# A helical minibinder against a Lysobacter DUF4265 protein

The site on this DUF4265 domain-containing protein from Lysobacter posed a problem of mixed chemistry. Hydrophobic side chains on its strands and loops lay close to aspartates and glutamates, so a binder had to cover a greasy surface while accommodating the negative charges beside it. All structures and effects on binding described here were predicted by computation, and none was measured.

Target sequence: MSSTPDHVKIYFKLDQDEEGYPPVDWESLWAVPANGNEYVLDNTPFYALGVSSGDTVSAASINDRMVFSAVTKLGGHSTIRVIAFEESIVPEIRESLTKLGCTSELSNISTFFSIDIPPRAEYDDVINLLKLHATSGQIDYEESAIQH

Starting binder sequence: MNLLIKAEVLLEELREDGEDPNLVAAIIKLIVIMKKFEEIKEGGDKKAIEEYRKEYREIKSIVLILMHFRKRRRR

Computed backbone of the complex, before any changes:
């Protein structure tokens, strides 16, 4: 998704734990303005919890940033993040996810990506795919927002 | 070098456990790059320093992600 005049960045403050995870303290997501102070998220988080692409969120301007306040409406998409142990398996998994009706986004770490699971995709099929690769020792994954 | 000592201690604990081989591999890579970084810093080549700094940030992030996923599995 490329930036357009109608898209804004919504900034999510991340609570880093004692060990330093997540490895960043802010994450921005692209969103489309809706009504008033509400925005519809238009990409999928790598670290922010409890939000998915398609959700409506409230945000306010703080120090020239639009900062997330709350989810005001769920969009029905689920989010899973995946860490692969070798780069070579990543394209294969992402292609399989596309065949299941999902999209995915690569982070700046070539082995770390997030999955957008839209409402019409079969959640159990996605989980079964991920379990296959995890039991083969190729990935680990985390369900960060489940709306299915 | 506090981070290096912490990484080496964690590595020994994980090796004794015999679990999490991918986390072990990532920590070994982190230790290697931290030791190389100290050598490169003493040499003073700014380009080499920046290249190793980028690699360090990436492998450190991978270790943090893997540690987080491990913590979630143990719940």
């Amino acid at each position: 998704m490329s930036s357009t005049p109608d898209h804004v960045k919504i900034y999510f403050k991340l609570d880093q734990d004692e060990e330093g995870y997540p490895p960043v303290d802010w994450e921005s997501l692209w969103a489309v303005p809706a009504n008033g102070n509400e925005y519809v998220l238009d990409n999928t988080p790598f670290y922010a919890l409890g939000v998915s692409s398609g959700d409506t969120v409230s945000a306010a301007s703080i120090n020239d940033r639009m900062v997330f306040s709350a989810v005001t409406k769920l969009g029905g998409h689920s989010t899973i993040r995946v860490i692969a142990f070798e780069e070579s398996i990543v394209p294969e998994i992402r292609e399989s996810l596309t065949k299941l009706g999902c999209t995915s986004e690569l982070s700046n770490i070539s082995t770390f990506f997030s999955i957008d699971i839209p409402p019409r995709a079969e959640y159990d099929d996605v989980i079964n795919l991920l379990k296959l690769h995890a039991t083969s020792g190729q990935i680990d994954y985390e369900e960060s927002a489940i709306q299915h | 070098m506090n981070l290096l000592i912490k990484a080496e201690v964690l590595l020994e604990e994980l090796r004794e456990d015999g679990e999490d081989p991918n986390l072990v591999a990532a920590i070994i890579k982190l230790i290697v790059i931290m030791k190389k970084f100290e050598e490169i810093k003493e040499g003073g080549d700014k380009k080499a320093i920046e290249e190793y700094r980028k690699e360090y940030r990436e492998i450190k992030s991978i270790v943090l992600i893997l540690m987080h996923f491990r913590k979630r599995r143990r719940r």

The 75-residue binder met the target mainly through its helix 3. Each trial was made on, and compared with, the best design so far, called the working design.

## Helix 3 and the edge of helix 2

Trial 1 was Leu64→Tyr + Phe69→Tyr. Binder Leu64 had rested on the target's Glu19–Pro23 loop, and Phe69 on target Arg81, Ile83 and Asp140–Glu142. The variant ranked lower and was dropped. Tyr64 kept only target Gly20 and Pro23, while Tyr69 lost Arg81. Neither added hydroxyl found a hydrogen bond to the target, and poorer packing at either position could have been responsible.

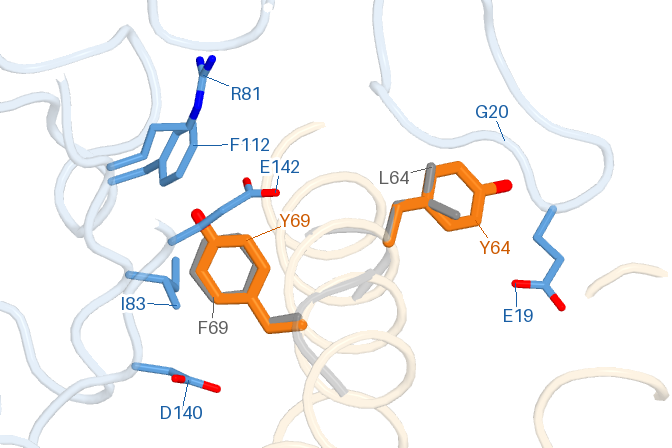
Leu64→Tyr + Phe69→Tyr near target Glu19, Gly20, Arg81 and Ile83, with old side chains in gray, new ones in orange and target residues in blue. Throughout, dashed lines are the polar contacts of just the one model drawn; the discussion ignores those that don't recur across predictions.

Trial 2 made Asp20→Ser + Asn22→Gln. Binder Asp20, in a loop, had no lasting contact, while Asn22 on helix 2 touched target Phe85. The ranking was essentially unchanged, and the working design stayed. Gln22 added a hydrogen bond to the backbone of target Gly137, perhaps worth little at an edge where water could compete.

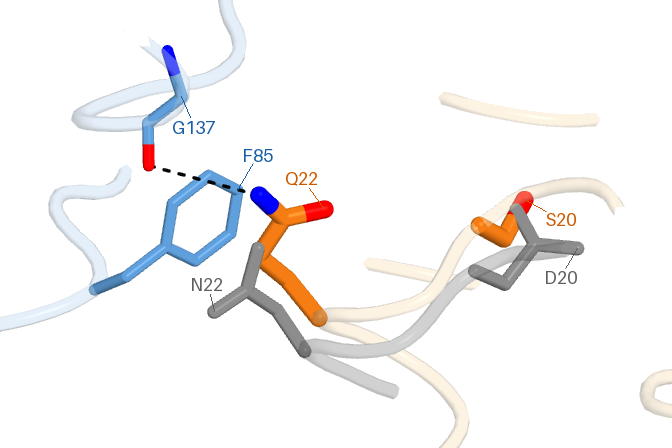
Asp20→Ser + Asn22→Gln with target Phe85 and Gly137.

## The central face of helix 3

Trial 3 combined Ile65→Pro + Phe69→Leu. Binder Ile65 had sat against target Tyr21, Ile83 and Phe112, a turn away from Phe69. The design ranked far lower, and no reliable bound arrangement emerged. Proline lacks the backbone NH that a helix needs and leucine offers no flat ring, so both helix shape and packing may have suffered.

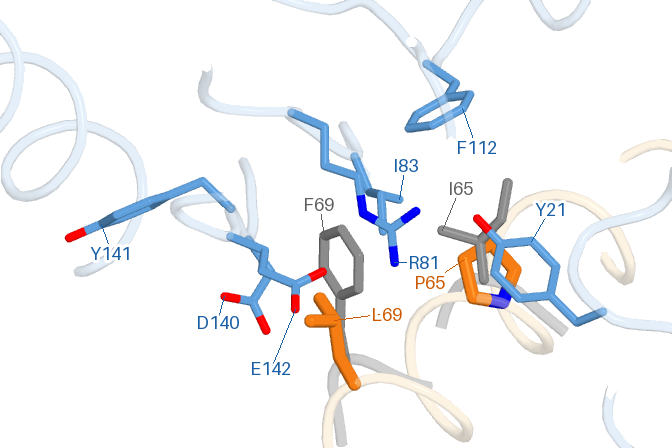
Ile65→Pro + Phe69→Leu with target Tyr21, Arg81, Ile83 and Phe112.

In trial 4, Phe69→Lys + Arg72→His replaced the ring lying over the target's strands and the binder's salt bridge to target Glu142. A much weaker binder was expected, and its placement on the target was uncertain. Lysine's charge might seem suited to the nearby acids, but its thin chain probably could not stand in for the ring. The loss of Arg72 may also have mattered.

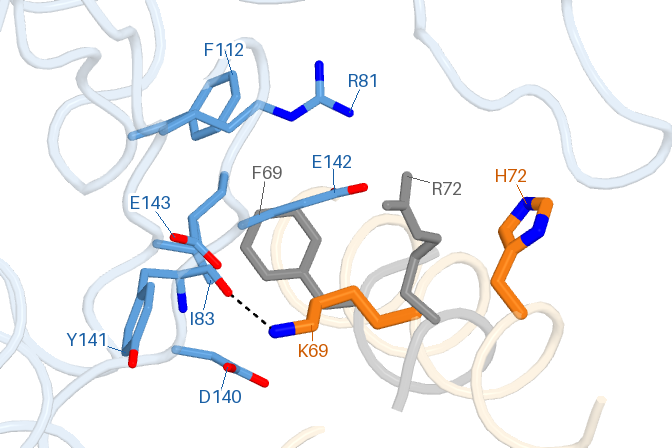
Phe69→Lys + Arg72→His with target Arg81, Ile83, Asp140 and Glu142.

Trial 5 introduced Glu58→Arg + Ile65→Met. Binder Glu58 had only grazed target Ile109 and Ser110, whereas Ile65 lay on the hydrophobic patch. This pair ranked lower. Arg58 hydrogen-bonded to the backbone of target Phe85, and Met65 kept isoleucine's partners, but binder Ser61 and Ile62 left target Pro23 and Ile109, respectively. Either longer side chain may have unsettled the helix's seating.

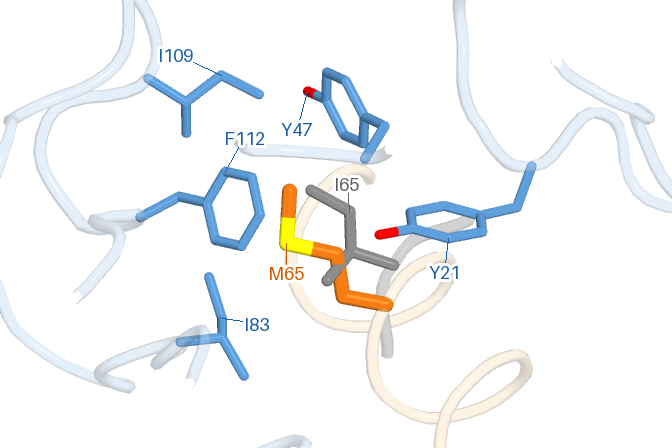
Ile65→Met with target Tyr21, Tyr47, Ile83, Ile109 and Phe112.

Trial 6 tried Glu58→Asp + Phe69→Trp, shortening the acid near target Ile109 and enlarging the ring over Arg81 and Ile83. The result ranked higher and became the working design. Asp58 settled against target Ile109. Trp69 kept phenylalanine's partners, reached target Val82 and Phe112, and hydrogen-bonded to Glu142. An indole combines a broad nonpolar face with an NH donor, which plausibly suited this mixed surface, although the two replacements were not separated.

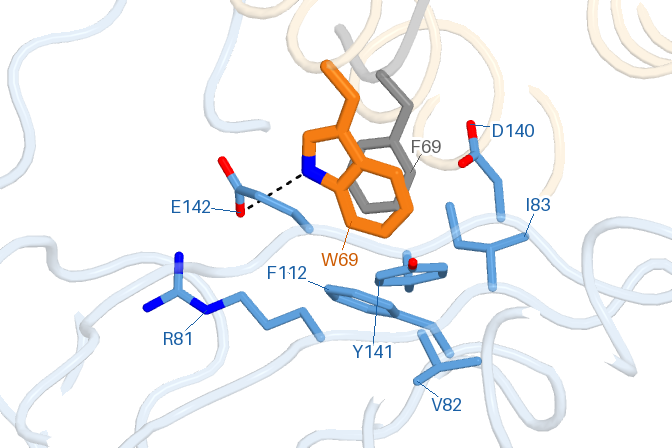
Phe69→Trp with target Arg81, Val82, Ile83, Phe112 and Glu142.

Trial 7 was Ile65→Met + Trp69→His. Binder Ile65 now also touched target Tyr47, and Trp69 spanned the strands from Arg81 to Glu142. The variant was expected to be a weaker binder. Met65 again preserved the contacts. His69 hydrogen-bonded to target Asp140 but lost Arg81, Val82 and Phe112, suggesting that a small polar ring covered too little.

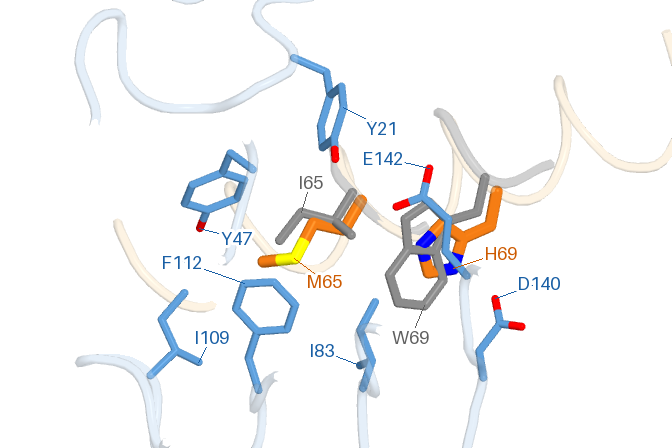
Ile65→Met + Trp69→His with target Tyr21, Ile83, Phe112, Asp140 and Glu142.

Trial 8 applied Ile65→Ala + Arg72→Asn to the binder residues that covered the hydrophobic patch and paired with target Glu142. The design fell in rank. Ala65 reached only target Tyr21, giving up Tyr47, Ile83 and Phe112, while Asn72 scarcely met Glu142. A methyl group probably left the patch underfilled, though the salt bridge disappeared too.

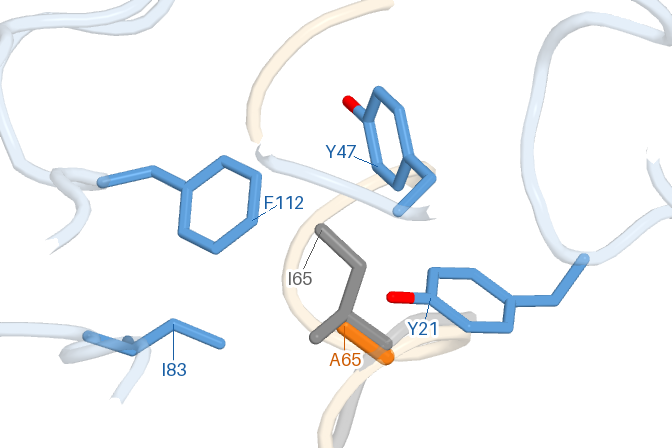
Ile65→Ala with target Tyr21, Tyr47, Ile83 and Phe112.

## Polar positions and their neighbours

In trial 9, Arg72→Leu + Arg73→Asp replaced the binder's salt-bridge partners for target Glu142 and Asp140. The variant ranked about level and was not adopted. Leu72 leaned on Glu142, and Asp73 had no persistent partner. These bridges apparently contributed little, perhaps because water solvated the charges nearly as well. That pointed toward Ala65 as the costlier change in trial 8.

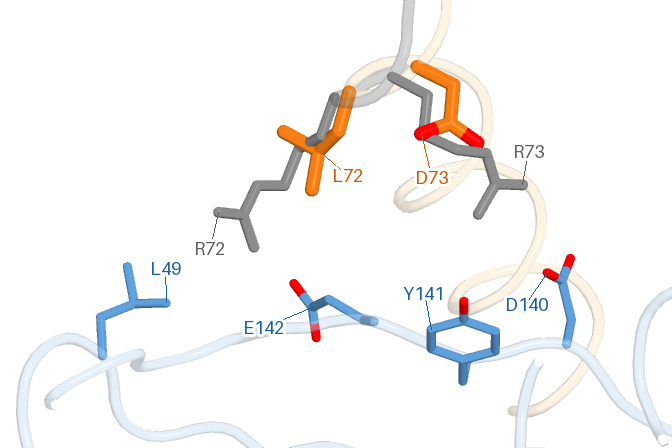
Arg72→Leu + Arg73→Asp with target Leu49, Asp140 and Glu142.

Trial 10 paired Asp58→Asn + Arg72→Val. Binder Asp58 had touched target Ile109, and Arg72 had bridged to Glu142. Predicted binding was much the same, so the working design remained. Asn58 kept the Ile109 contact, while Val72 made no regular contact. Neither charge seemed essential.

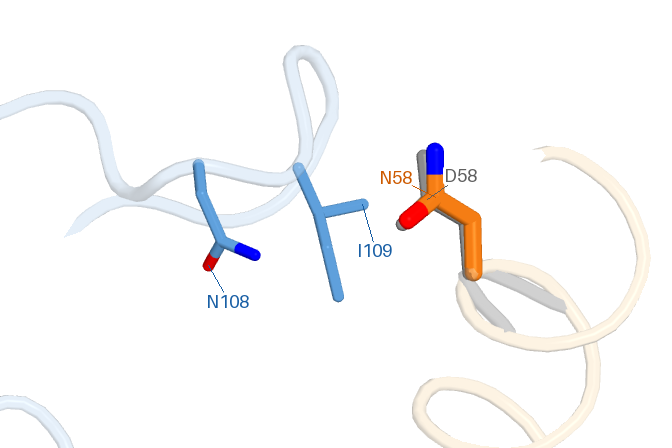
Asp58→Asn with target Asn108 and Ile109.

Trial 11 made Asn22→His + Trp69→Lys, changing the binder's contact with target Phe85 and its indole over the strands. It ranked lower. His22 added a hydrogen bond to the backbone of target Gly137. Lys69 formed a salt bridge with target Glu142 and a hydrogen bond to the Tyr141 backbone, but left Arg81, Val82, Ile83 and Phe112. The polar gains probably failed to repay the lost packing.

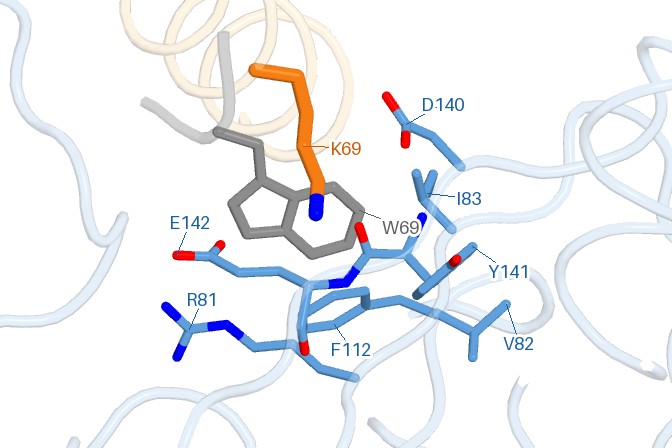
Trp69→Lys with target Arg81, Ile83, Phe112, Tyr141 and Glu142.

Trial 12 was Asn22→Tyr + Ser61→Val, at binder positions that had touched target Phe85 and Pro23, respectively. A weaker binder was expected. Tyr22 left Phe85 for target Thr135, Ser136 and Gly137, while Val61 kept Pro23 and added Ile109. The contacts offered no clear explanation, although valine's branched side chain is a modest helix former.

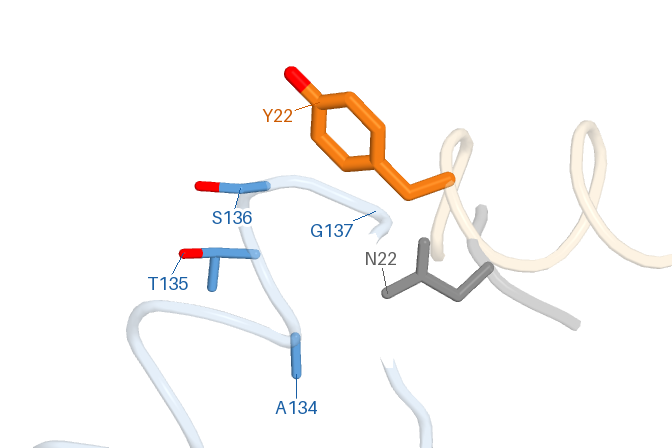
Asn22→Tyr with target Thr135, Ser136 and Gly137, the old binder laid onto the new pose.

Trial 13 introduced Asp58→Lys + Arg73→Thr. Binder Asp58 had lain against target Ile109, and Arg73 had paired with Asp140. The design ranked below the working design. Lys58 kept Ile109 and gained a salt bridge to target Glu87, while Thr73 held no stable contact. Since Arg73 had been dispensable in trial 9, the long cation at 58 was a suspect, as in trial 5, but the contacts did not show why.

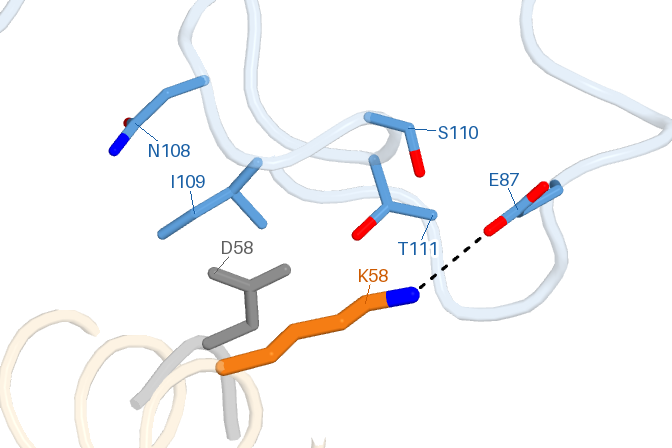
Asp58→Lys with target Glu87, Ile109 and Ser110.

## The hydrophobic patch

Trial 14 combined Ile62→Met + Ile65→Tyr. Binder Ile62 had touched target Ile83 and Ile109, and Ile65 had met Tyr21, Tyr47, Ile83 and Phe112. The variant ranked far lower. Met62 traded Ile109 for Phe85, while Tyr65 kept all of isoleucine's partners and hydrogen-bonded to Tyr47. The contacts alone did not account for so large a drop; the ring may have been too bulky for a space that isoleucine already filled.

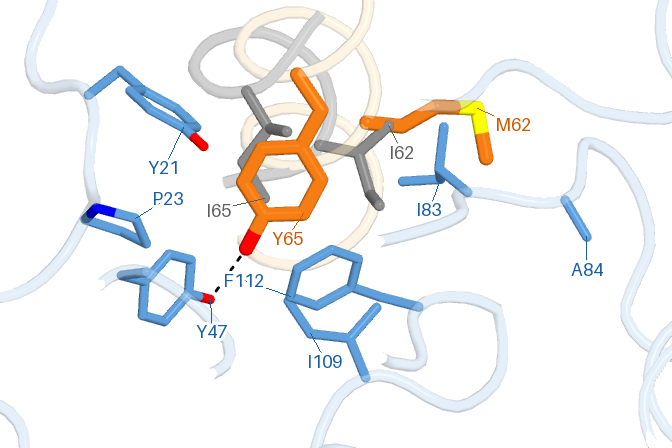
Ile62→Met + Ile65→Tyr with target Tyr21, Tyr47, Ile83, Ile109 and Phe112.

Trial 15 tried Leu23→Lys + Ser61→Phe. Binder Leu23, on helix 2, had no consistent contact, and Ser61 touched only target Pro23. The pair was expected to give a stronger binder and was carried forward. The binder shifted, and Phe61 nestled among target Tyr21, Pro23, Tyr47, Ile83, Ile109 and Phe112, apparently filling space that serine had left open and valine had only partly reached. Lys23 lay along target Phe85 and formed a salt bridge with Asp140, and binder Lys6 paired with target Glu19. Either replacement, or both, could have produced the gain.

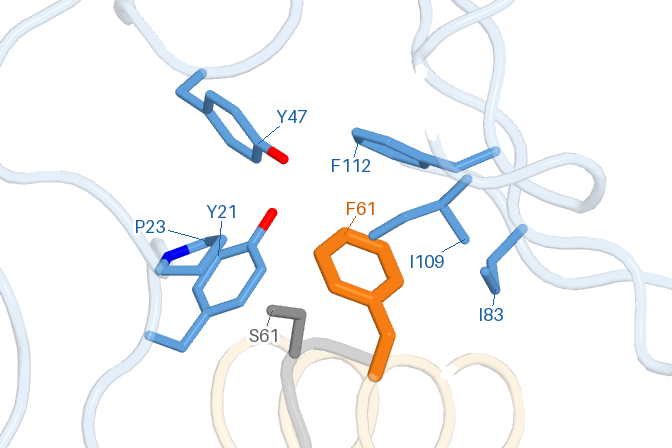
Ser61→Phe with target Tyr21, Pro23, Tyr47, Ile83, Ile109 and Phe112.

## Around binder position 69

Trial 16 was Leu64→Tyr + Trp69→Tyr. Binder Leu64 now only brushed target Glu19 and Tyr21, while Trp69 covered Arg81, Ile83 and Asp140–Glu142. The design ranked lower. Tyr64 rested on Glu19, but Tyr69 lost Arg81, Ile83 and the hydrogen bond to Glu142. The phenol probably could not reproduce the indole's reach and donor geometry.

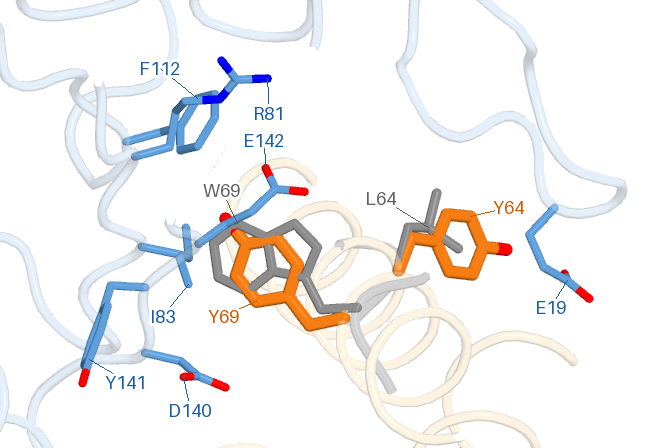
Leu64→Tyr + Trp69→Tyr with target Glu19, Arg81, Ile83 and Glu142.

Trial 17 made Trp69→Tyr + Arg70→Tyr, changing the same indole and a binder arginine with no steady partner. Weaker binding was predicted. Tyr69 held on to target Ile83 but lost Arg81 and the Glu142 hydrogen bond, and Tyr70 only skimmed Asp140. Binder Lys23 also lost its bridge to that aspartate. The extra ring seemed to offer no compensation.

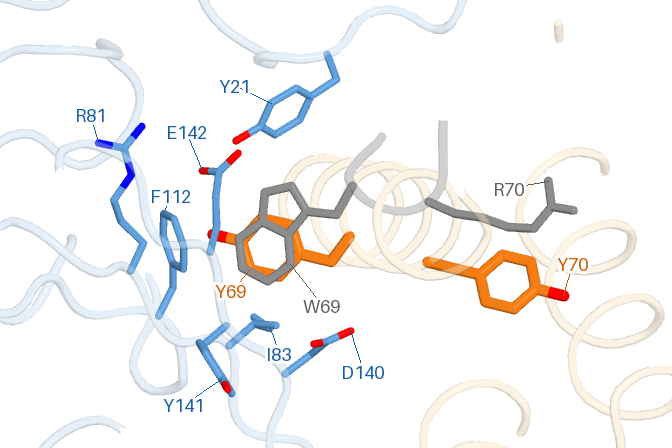
Trp69→Tyr + Arg70→Tyr with target Arg81, Ile83, Asp140 and Glu142.

Trial 18 paired Trp69→Tyr + Arg72→Lys. Binder Trp69 and Arg72 had both engaged target Glu142, and the arginine also touched Leu49. This variant ranked below the working design. Lys72 preserved the salt bridge without reaching Leu49, while Tyr69 lost Arg81, Ile83 and its predecessor's hydrogen bond. Tyrosine at 69 had now lost ground with three different companions, making it the likely common cause.

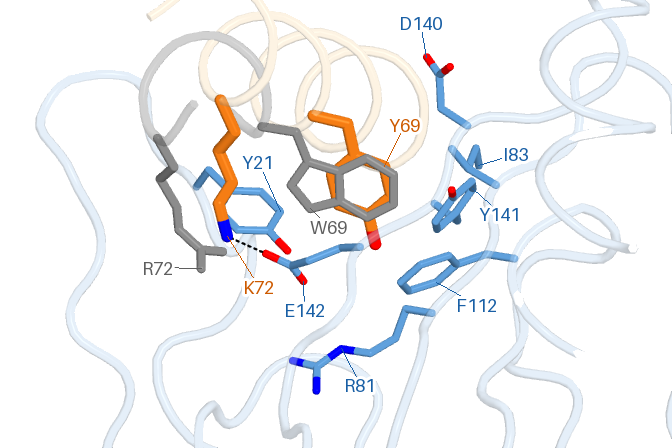
Trp69→Tyr + Arg72→Lys with target Arg81, Ile83, Asp140 and Glu142.

## The complete interface

The best design came from trial 15 and carried Leu23→Lys + Glu58→Asp + Ser61→Phe + Phe69→Trp. It ranked above the start, and its interface was predicted with confidence.

Final binder sequence: MNLLIKAEVLLEELREDGEDPNKVAAIIKLIVIMKKFEEIKEGGDKKAIEEYRKEYRDIKFIVLILMHWRKRRRR

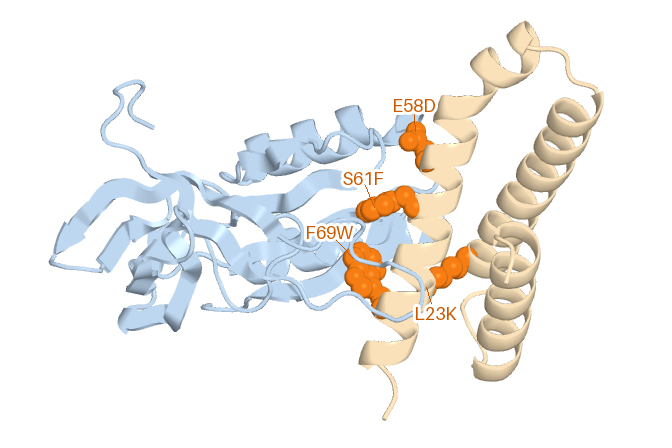
The whole final complex, with the target pale blue, the binder pale orange and side chains that differ from the start as orange spheres.

The predictions favored a nonpolar ridge along binder positions 61, 62, 65 and 69, centred on target Ile83. Position 61 did best with phenylalanine, reaching into the patch formed by target Tyr21, Pro23, Tyr47, Ile109 and Phe112. Isoleucine remained preferred at 62 and 65, and every design with proline, alanine, methionine or tyrosine at 65 ranked lower. Position 69 favored tryptophan, which covered target Arg81 and Ile83 while donating a hydrogen bond to Glu142. Designs with smaller or charged residues there did worse. These preferences were all inferred from paired replacements.

Around the ridge, the predictions favored a short polar residue at binder position 58 over lysine or arginine, and were compatible with lysine at 23 facing target Asp140. Positions 72 and 73 tolerated the loss of their salt bridges. The main thing to avoid was giving up well-fitted nonpolar packing in exchange for another hydrogen bond or charge pair.